Reading mutations in a nanobody against an ABM domain-containing protein

The target is an ABM domain-containing protein: MTVIVAGKVYVDPEKRDRYVEGHQVIVEKARAHPGCLDVVISADTLEPGRVNIFEYWESEEVLNAWRAISPRPTYSAEIRDGEVFKHRVSYSGPPFD

The starting nanobody, numbered sequentially rather than by an antibody scheme: EVQLVESGGGLVKPGGSLRLSCAASGFTSSIEAMFWFRQAPGKEREFVSAINTEGNAVYADSVKGRFTISRDNAKNSLYLQMNSLRAEDTAVYYCVTLLEDWDKMLQYWGQGTLVTVSS

Predicted starting complex, target first:
Amino acid sequence: MTVIVAGKVYVDPEKRDRYVEGHQVIVEKARAHPGCLDVVISADTLEPGRVNIFEYWESEEVLNAWRAISPRPTYSAEIRDGEVFKHRVSYSGPPFD
Amino acid sequence: EVQLVESGGGLVKPGGSLRLSCAASGFTSSIEAMFWFRQAPGKEREFVSAINTEGNAVYADSVKGRFTISRDNAKNSLYLQMNSLRAEDTAVYYCVTLLEDWDKMLQYWGQGTLVTVSS
């Protein structure tokens, strides 16, 4: 069963872009990890302090393996607020059917 | 050219043990992480175990307590000690490495070794 981890976190708007840039190596390593389907950590186009998170994994077990062995980011900032959820996917299909 | 060669598969009775090996060669940088995946006939591949350069290991719930992953960084070799084998452990076992090549992380897969657990 595939797993999506998605949502948003808020950091100091003055640090947000550096926070996102500090995750570049982690995103590269995550995308190369066996069982990773995609990972995105990006700046929001509308809210200056917001960072959007999307992770897509073949299974919860490979996600847990990634979390157990992944490196830490090169830059971090205090997360002031956020809403990130894990979704166990029962169906995936075309976006327009 | 990166090559991974698995060995140690075979036929074993339930309750038995096997030790799988994977020799990695042909790389120009250090190996970041090493993995065992398996695929049973007619099923999707599944995660078995992973180990990083520091020796931190993680296991799938179905094998925890029965399988032990290890690596020899000097020989660039990966091992899987499989104890208390069950019929449901029957699968082709794949060695997978994750290594940095220039500015990119790349994964490499071996050809697999067959493990059959049968009476």

All structures and mutation effects here are computed predictions, not measurements.

Is the mutant with F to I at position 35 in CDR1 and N to D at position 56 in CDR2 predicted to bind more strongly or more weakly than the starting nanobody? Result: far more weakly. Binder F35 rests against target H33, P34 and I69, while binder N56 only grazes I69. The mutant cannot be placed reliably on the target. Isoleucine may fail to fill the ring's space, though the new charge could also matter. The starting design remains the template, the best design so far, from which each mutant is made.

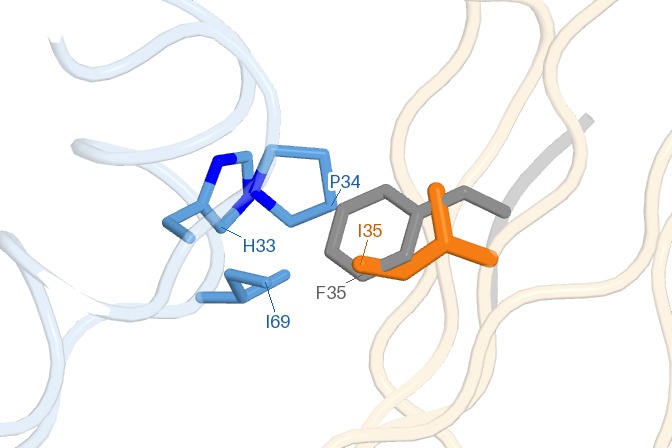
F to I at position 35 near target H33, P34 and I69, with the old side chain gray, the new one orange and target residues blue. Each close-up shows one of several predicted models, with close polar atoms joined by dashes; a bond that most other predictions lack is treated as absent in the text.

Do V to L at position 96 and Q to I at position 107, both in CDR3, weaken predicted binding? Result: yes, greatly. In the template, binder V96 brushes target P34, and binder Q107 lies against that proline while hydrogen bonding to the backbone of target A32. No convincing complex emerges for the mutant. An isoleucine side chain cannot make that bond, and leucine may crowd the proline, but the two effects cannot be separated.

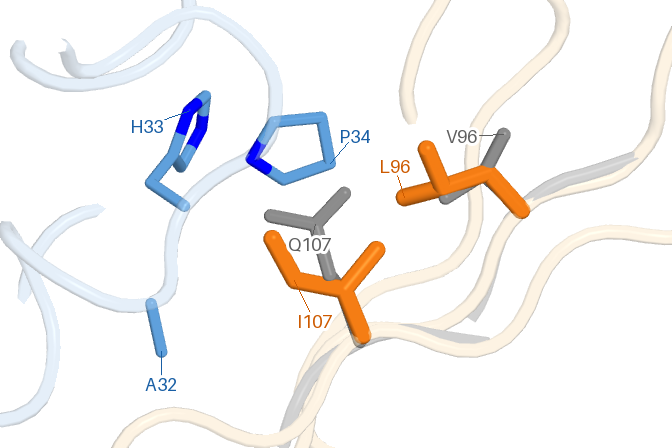
V to L at position 96 and Q to I at position 107, overlaid on the template's pose beside target A32, H33 and P34.

True or false: F to Y at position 35 with L to R at position 98 in CDR3 strengthens predicted binding. Result: false; it becomes far weaker. Binder F35 and L98 both meet target H33, and L98 also touches target A32. The mutant's placement is uncertain. A hydroxyl and a charged group may be costly to bury in this closely packed patch, and either could be responsible.

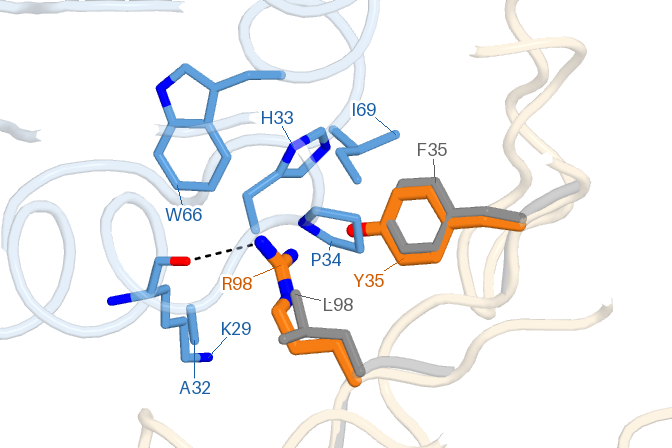
F to Y at position 35 and L to R at position 98, with target A32, H33, P34 and I69.

Would you expect N to K at position 56 with L to M at position 98 to give a better binder than the template? Result: yes, it is predicted to be better. Where binder N56 skimmed target I69, K56 lies along target A68 and hydrogen bonds to its backbone. Binder M98 keeps leucine's contacts with target A32 and H33 and adds K29 and P34, plausibly because its unbranched chain reaches farther. The gain comes despite binder E46 nearing the similarly charged target E61. Both mutations enter the template.

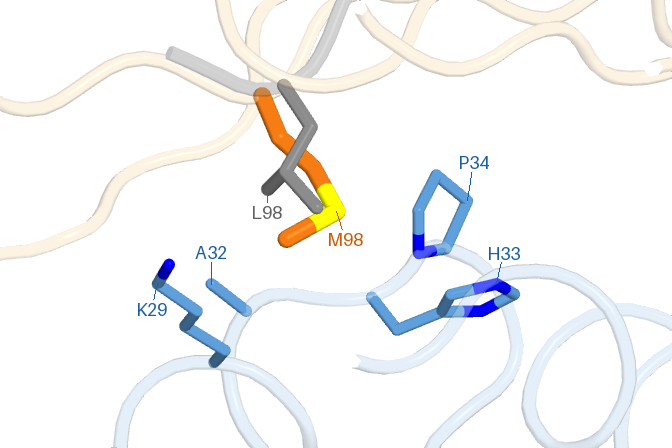
L to M at position 98, with target K29, A32, H33 and P34.

Do E to Y at position 32 in CDR1 and N to S at position 52 in CDR2 leave predicted binding unchanged? Result: no, it goes up. Binder E32 formed a salt bridge with target K29. Y32 instead leans on that lysine and hydrogen bonds to the backbone of target I69, which the smaller binder S52 touches more lightly than N52 did. Binder V58 loses target A68, and binder E46 no longer sits near target E61. A ring may suit lysine's long hydrocarbon stem, though neither mutation is tested alone. Both are carried forward.

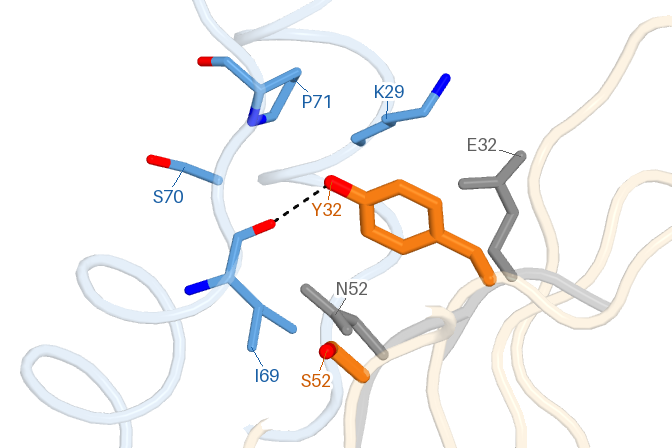
E to Y at position 32 and N to S at position 52, with target K29, I69, S70 and P71.

Is the mutant with M to L at position 105 and Q to R at position 107, both in CDR3, a stronger or weaker binder than the template? Result: much weaker, by prediction. Binder M105 normally covers target K29 and A32, and binder Q107 engages target A32 and P34. The mutant has no dependable binding arrangement to inspect, but changing two neighbors of A32 at once may disturb the fit there.

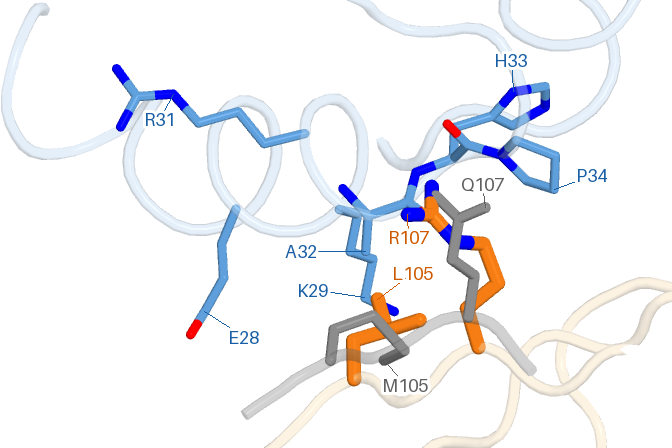
M to L at position 105 and Q to R at position 107, with target K29, A32 and P34.

Do D to E at position 101 in CDR3 and Q to R at position 107 make the nanobody a weaker binder? Result: yes, predicted binding falls. Neither acid at binder position 101 makes lasting contact with the target. Binder R107 keeps glutamine's contacts and adds a hydrogen bond to the backbone of target H33, while binder E100 gains a salt bridge with target K29. These contacts do not explain the loss.

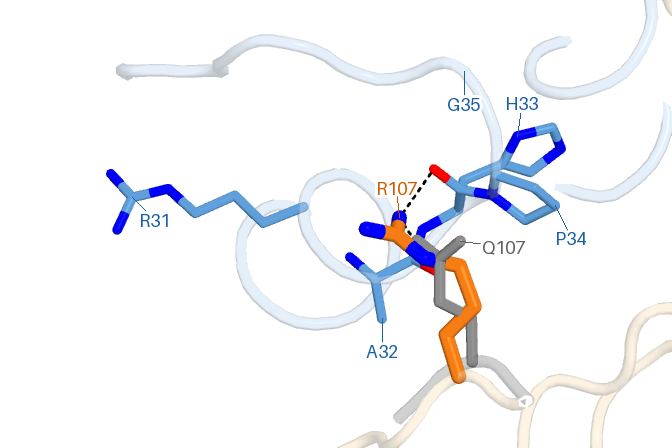
Q to R at position 107, with target A32, H33, P34 and G35.

True or false: Q to R at position 107 on its own strengthens predicted binding. Result: false; it weakens it. Binder R107 again bonds to the backbone of target A32 and H33, and binder E100 again pairs with target K29. Arginine alone is therefore enough to do harm. Its bulk or the cost of partly burying its charge may outweigh the added bonds, so the template keeps glutamine.

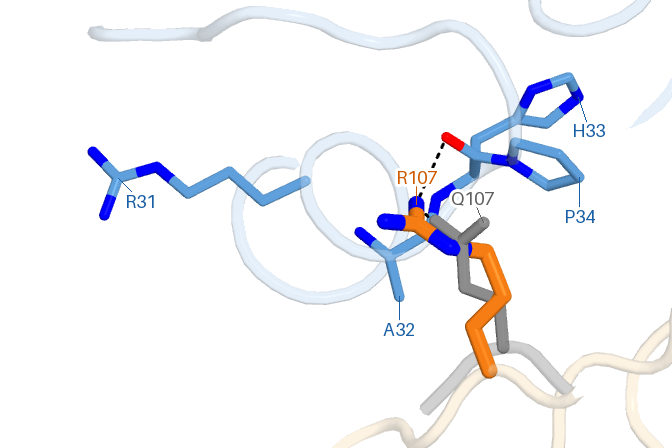
Q to R at position 107, with target R31, A32, H33 and P34.

Suppose a colleague asks you to check T to E at position 53 in CDR2: is this a better binder than the template? Result: yes, according to the prediction. Neither threonine nor glutamate touches the target consistently here, so the contacts offer no reason for the improvement. E53 joins the template.

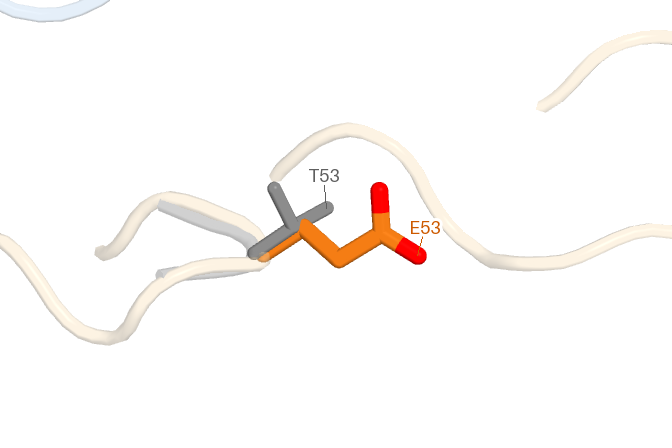
T to E at position 53, with no target residue close enough to be drawn.

Does M to L at position 105 alone leave predicted binding unchanged? Result: no, it goes down. In the current template, binder M105 stretches across target E28, K29 and A32 on a helix. L105 keeps K29 and A32 but loses E28. Both side chains are hydrophobic, which suggests that methionine's length and flexibility are what matter.

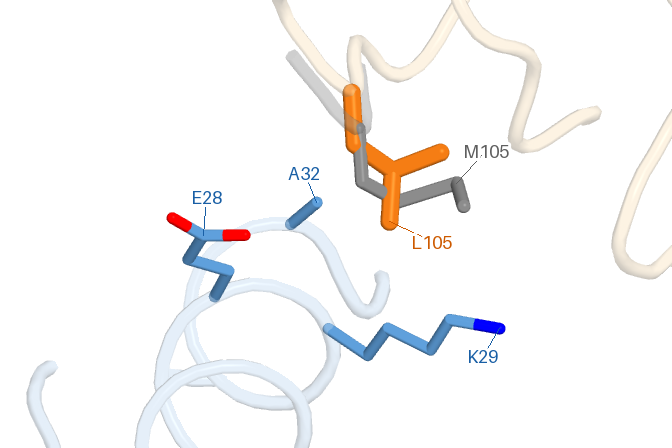
M to L at position 105, with target E28, K29 and A32.

Is the mutant with E to T at position 53 and M to E at position 98 expected to bind more strongly or more weakly? Result: far more weakly. The first mutation undoes the gain at binder position 53. The second puts a carboxylate where binder M98 nestles among target K29, A32, H33 and P34. No trustworthy complex is found. Burying a charge probably adds to the cost of the reversal, even with a lysine nearby.

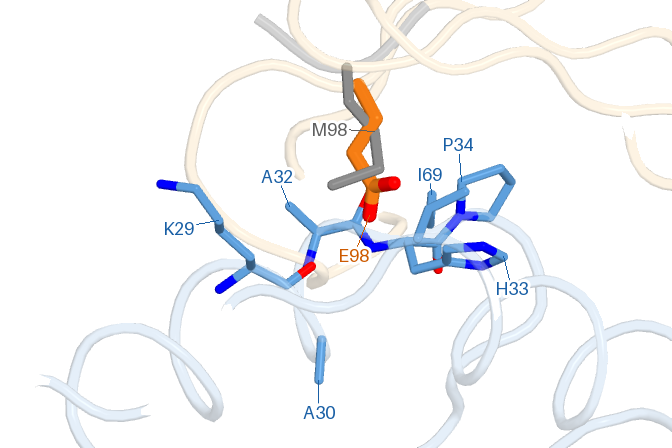
M to E at position 98, overlaid on the template's pose beside target K29, A32, H33 and P34.

Does K to S at position 56 weaken predicted binding? Result: yes. Binder K56 lies against target A68 and bonds to its backbone, whereas S56 has no persistent target contact. Serine is presumably too short to span the gap. This single mutation shows that lysine contributes in its own right, and it stays.

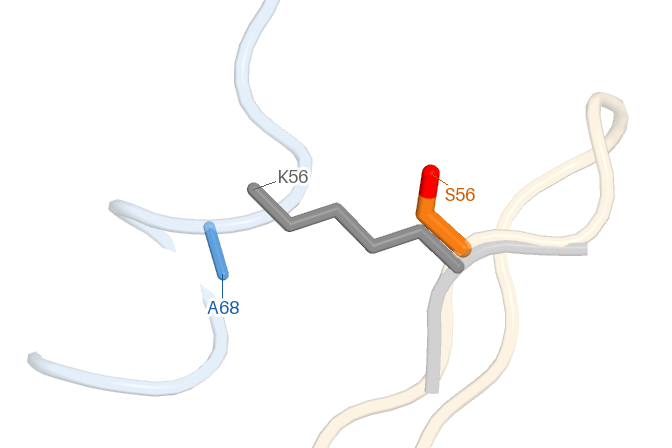
K to S at position 56, with target A68.

True or false: M to L at position 105 with L to R at position 106 in CDR3 improves predicted binding. Result: false; it gets weaker. Binder L105 again misses target E28, and binder R106 only brushes target A32, as L106 did. The outcome resembles that of L105 alone, so arginine at this peripheral position appears to offer no rescue.

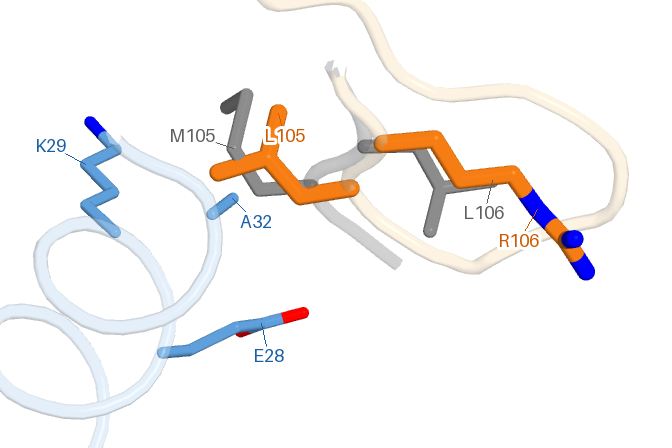
M to L at position 105 and L to R at position 106, with target E28, K29 and A32.

Would you judge the mutant with M to L at both positions 98 and 105 a better binder than the template? Result: no, it is predicted to be far poorer. Binder L98 holds only target H33 and P34, and binder L105 only target K29, so both lose target A32. A new salt bridge from binder E100 to target K29 does not compensate. The drop exceeds that for L105 alone, supporting a separate role for methionine's reach at position 98.

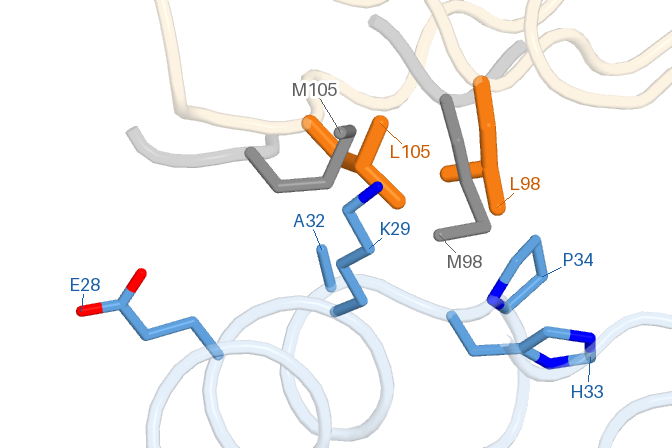
M to L at positions 98 and 105, with target E28, K29, A32, H33 and P34.

Do Y to F at position 32 and L to M at position 106 leave predicted binding unchanged? Result: yes, essentially. Binder F32 still leans on target K29, and it trades tyrosine's hydrogen bond to target I69 for packing against that residue. Binder M106, like leucine, merely grazes target A32. The ring at position 32 seems to matter more than its hydroxyl. With no clear gain, the template keeps Y32 and L106.

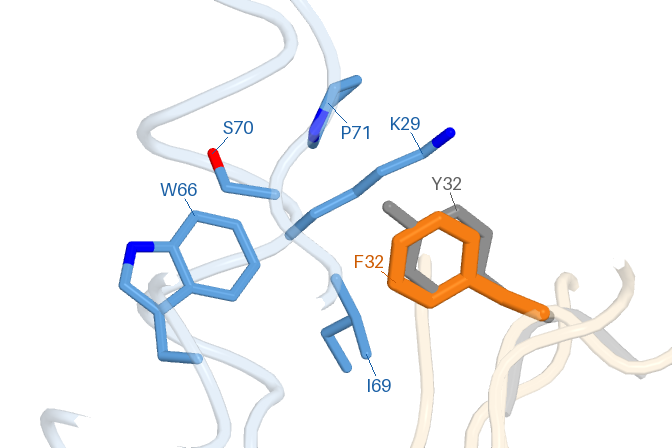
Y to F at position 32, with target K29, W66, I69, S70 and P71.

Is the mutant with M to R at position 105 and Q to V at position 107 a stronger or weaker binder? Result: much weaker in the prediction. Binder R105 gives up methionine's hold on target E28, K29 and A32. Binder V107 touches A32 but loses glutamine's hydrogen bond and its contact with target P34, which binder M98 also leaves. Although binder E100 gains a backbone hydrogen bond with target K29, CDR3 seems to lose its close fit.

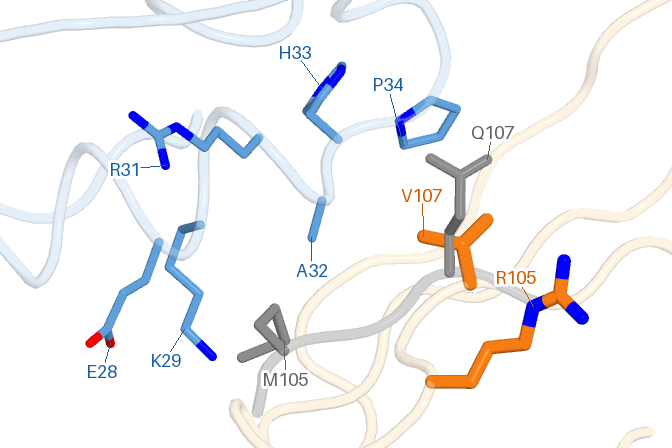
M to R at position 105 and Q to V at position 107, with target E28, K29, A32 and P34.

Do F to H at position 35 and K to S at position 104 in CDR3 weaken predicted binding? Result: yes, severely. Binder F35 sits against target H33, P34 and I69, whereas binder K104 only skims target E28. How the mutant would sit is unclear. The smaller, more polar histidine is the likelier cause, though losing a positive charge near E28 could contribute.

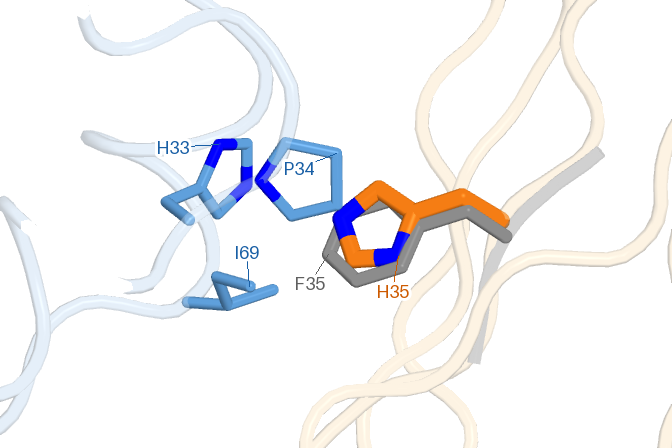
F to H at position 35, with target H33, P34 and I69.

True or false: V to M at position 58 in CDR2 with M to Y at position 105 strengthens predicted binding. Result: false; it falls sharply. Binder M58 adds target A68 to valine's contact with A65, but binder Y105 keeps only target E28 and K29, losing A32. Binder Y32 gains packing against target I69, yet binder F35 and S52 lose it, and binder M98 leaves target P34. Either larger side chain may push the central residues out of position. Neither mutation is kept.

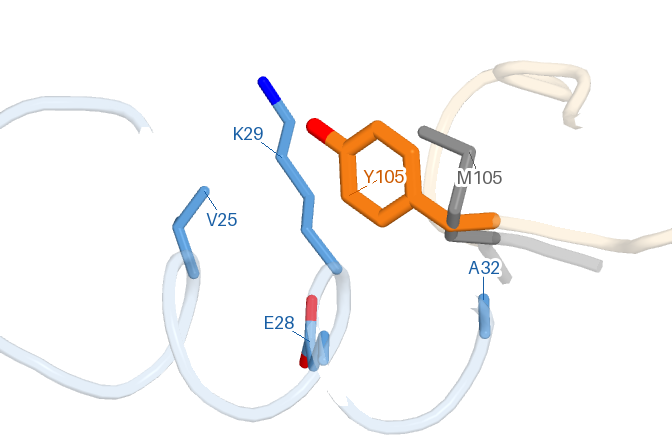
M to Y at position 105, with target V25, E28, K29 and A32.

The best design overall carries E to Y at position 32, N to S at position 52, T to E at position 53, N to K at position 56 and L to M at position 98. Its interface is modelled with confidence, and it is predicted to bind far better than the starting nanobody.

Its sequence is: EVQLVESGGGLVKPGGSLRLSCAASGFTSSIYAMFWFRQAPGKEREFVSAISEEGKAVYADSVKGRFTISRDNAKNSLYLQMNSLRAEDTAVYYCVTMLEDWDKMLQYWGQGTLVTVSS

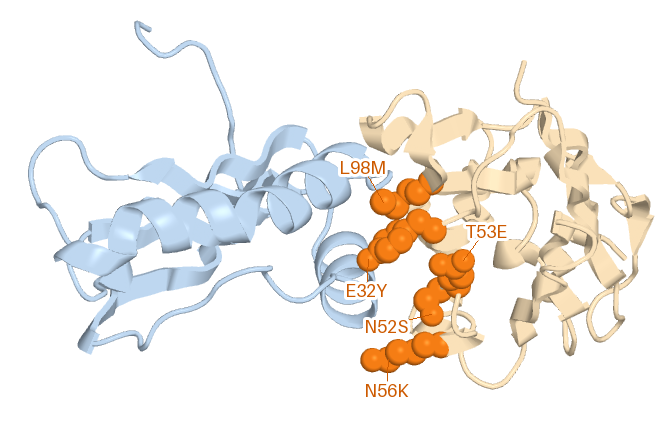
The final complex, with the target pale blue, the binder pale orange and side chains that differ from the start as orange spheres.

The predictions favor a binder that fits closely around target K29, A32, H33 and P34 with uncharged side chains. On the nanobody, that means phenylalanine at position 35, flexible methionines at 98 and 105, and glutamine at 107 to bond with the target backbone, with V96 also resting on the proline. Toward target A68 and I69, they favor an aromatic ring at binder position 32 and a long hydrogen bond donor such as lysine at 56. Binder E53 helps for no visible reason, and S52 is never tested alone.

The binder's framework supplies further contacts that no mutant probes: F37 and F47 together cover target P34, E61, V62 and A65, and binder R45 pairs with target E58.

The predictions argue against leucine in place of either methionine, serine at position 56 and arginine at 107. Mutants that replace F35 or put a charge at 98 or 105 also fare very poorly, though each carries a second mutation. Preserving the snug central packing is favored over adding salt bridges or hydrogen bonds at its expense.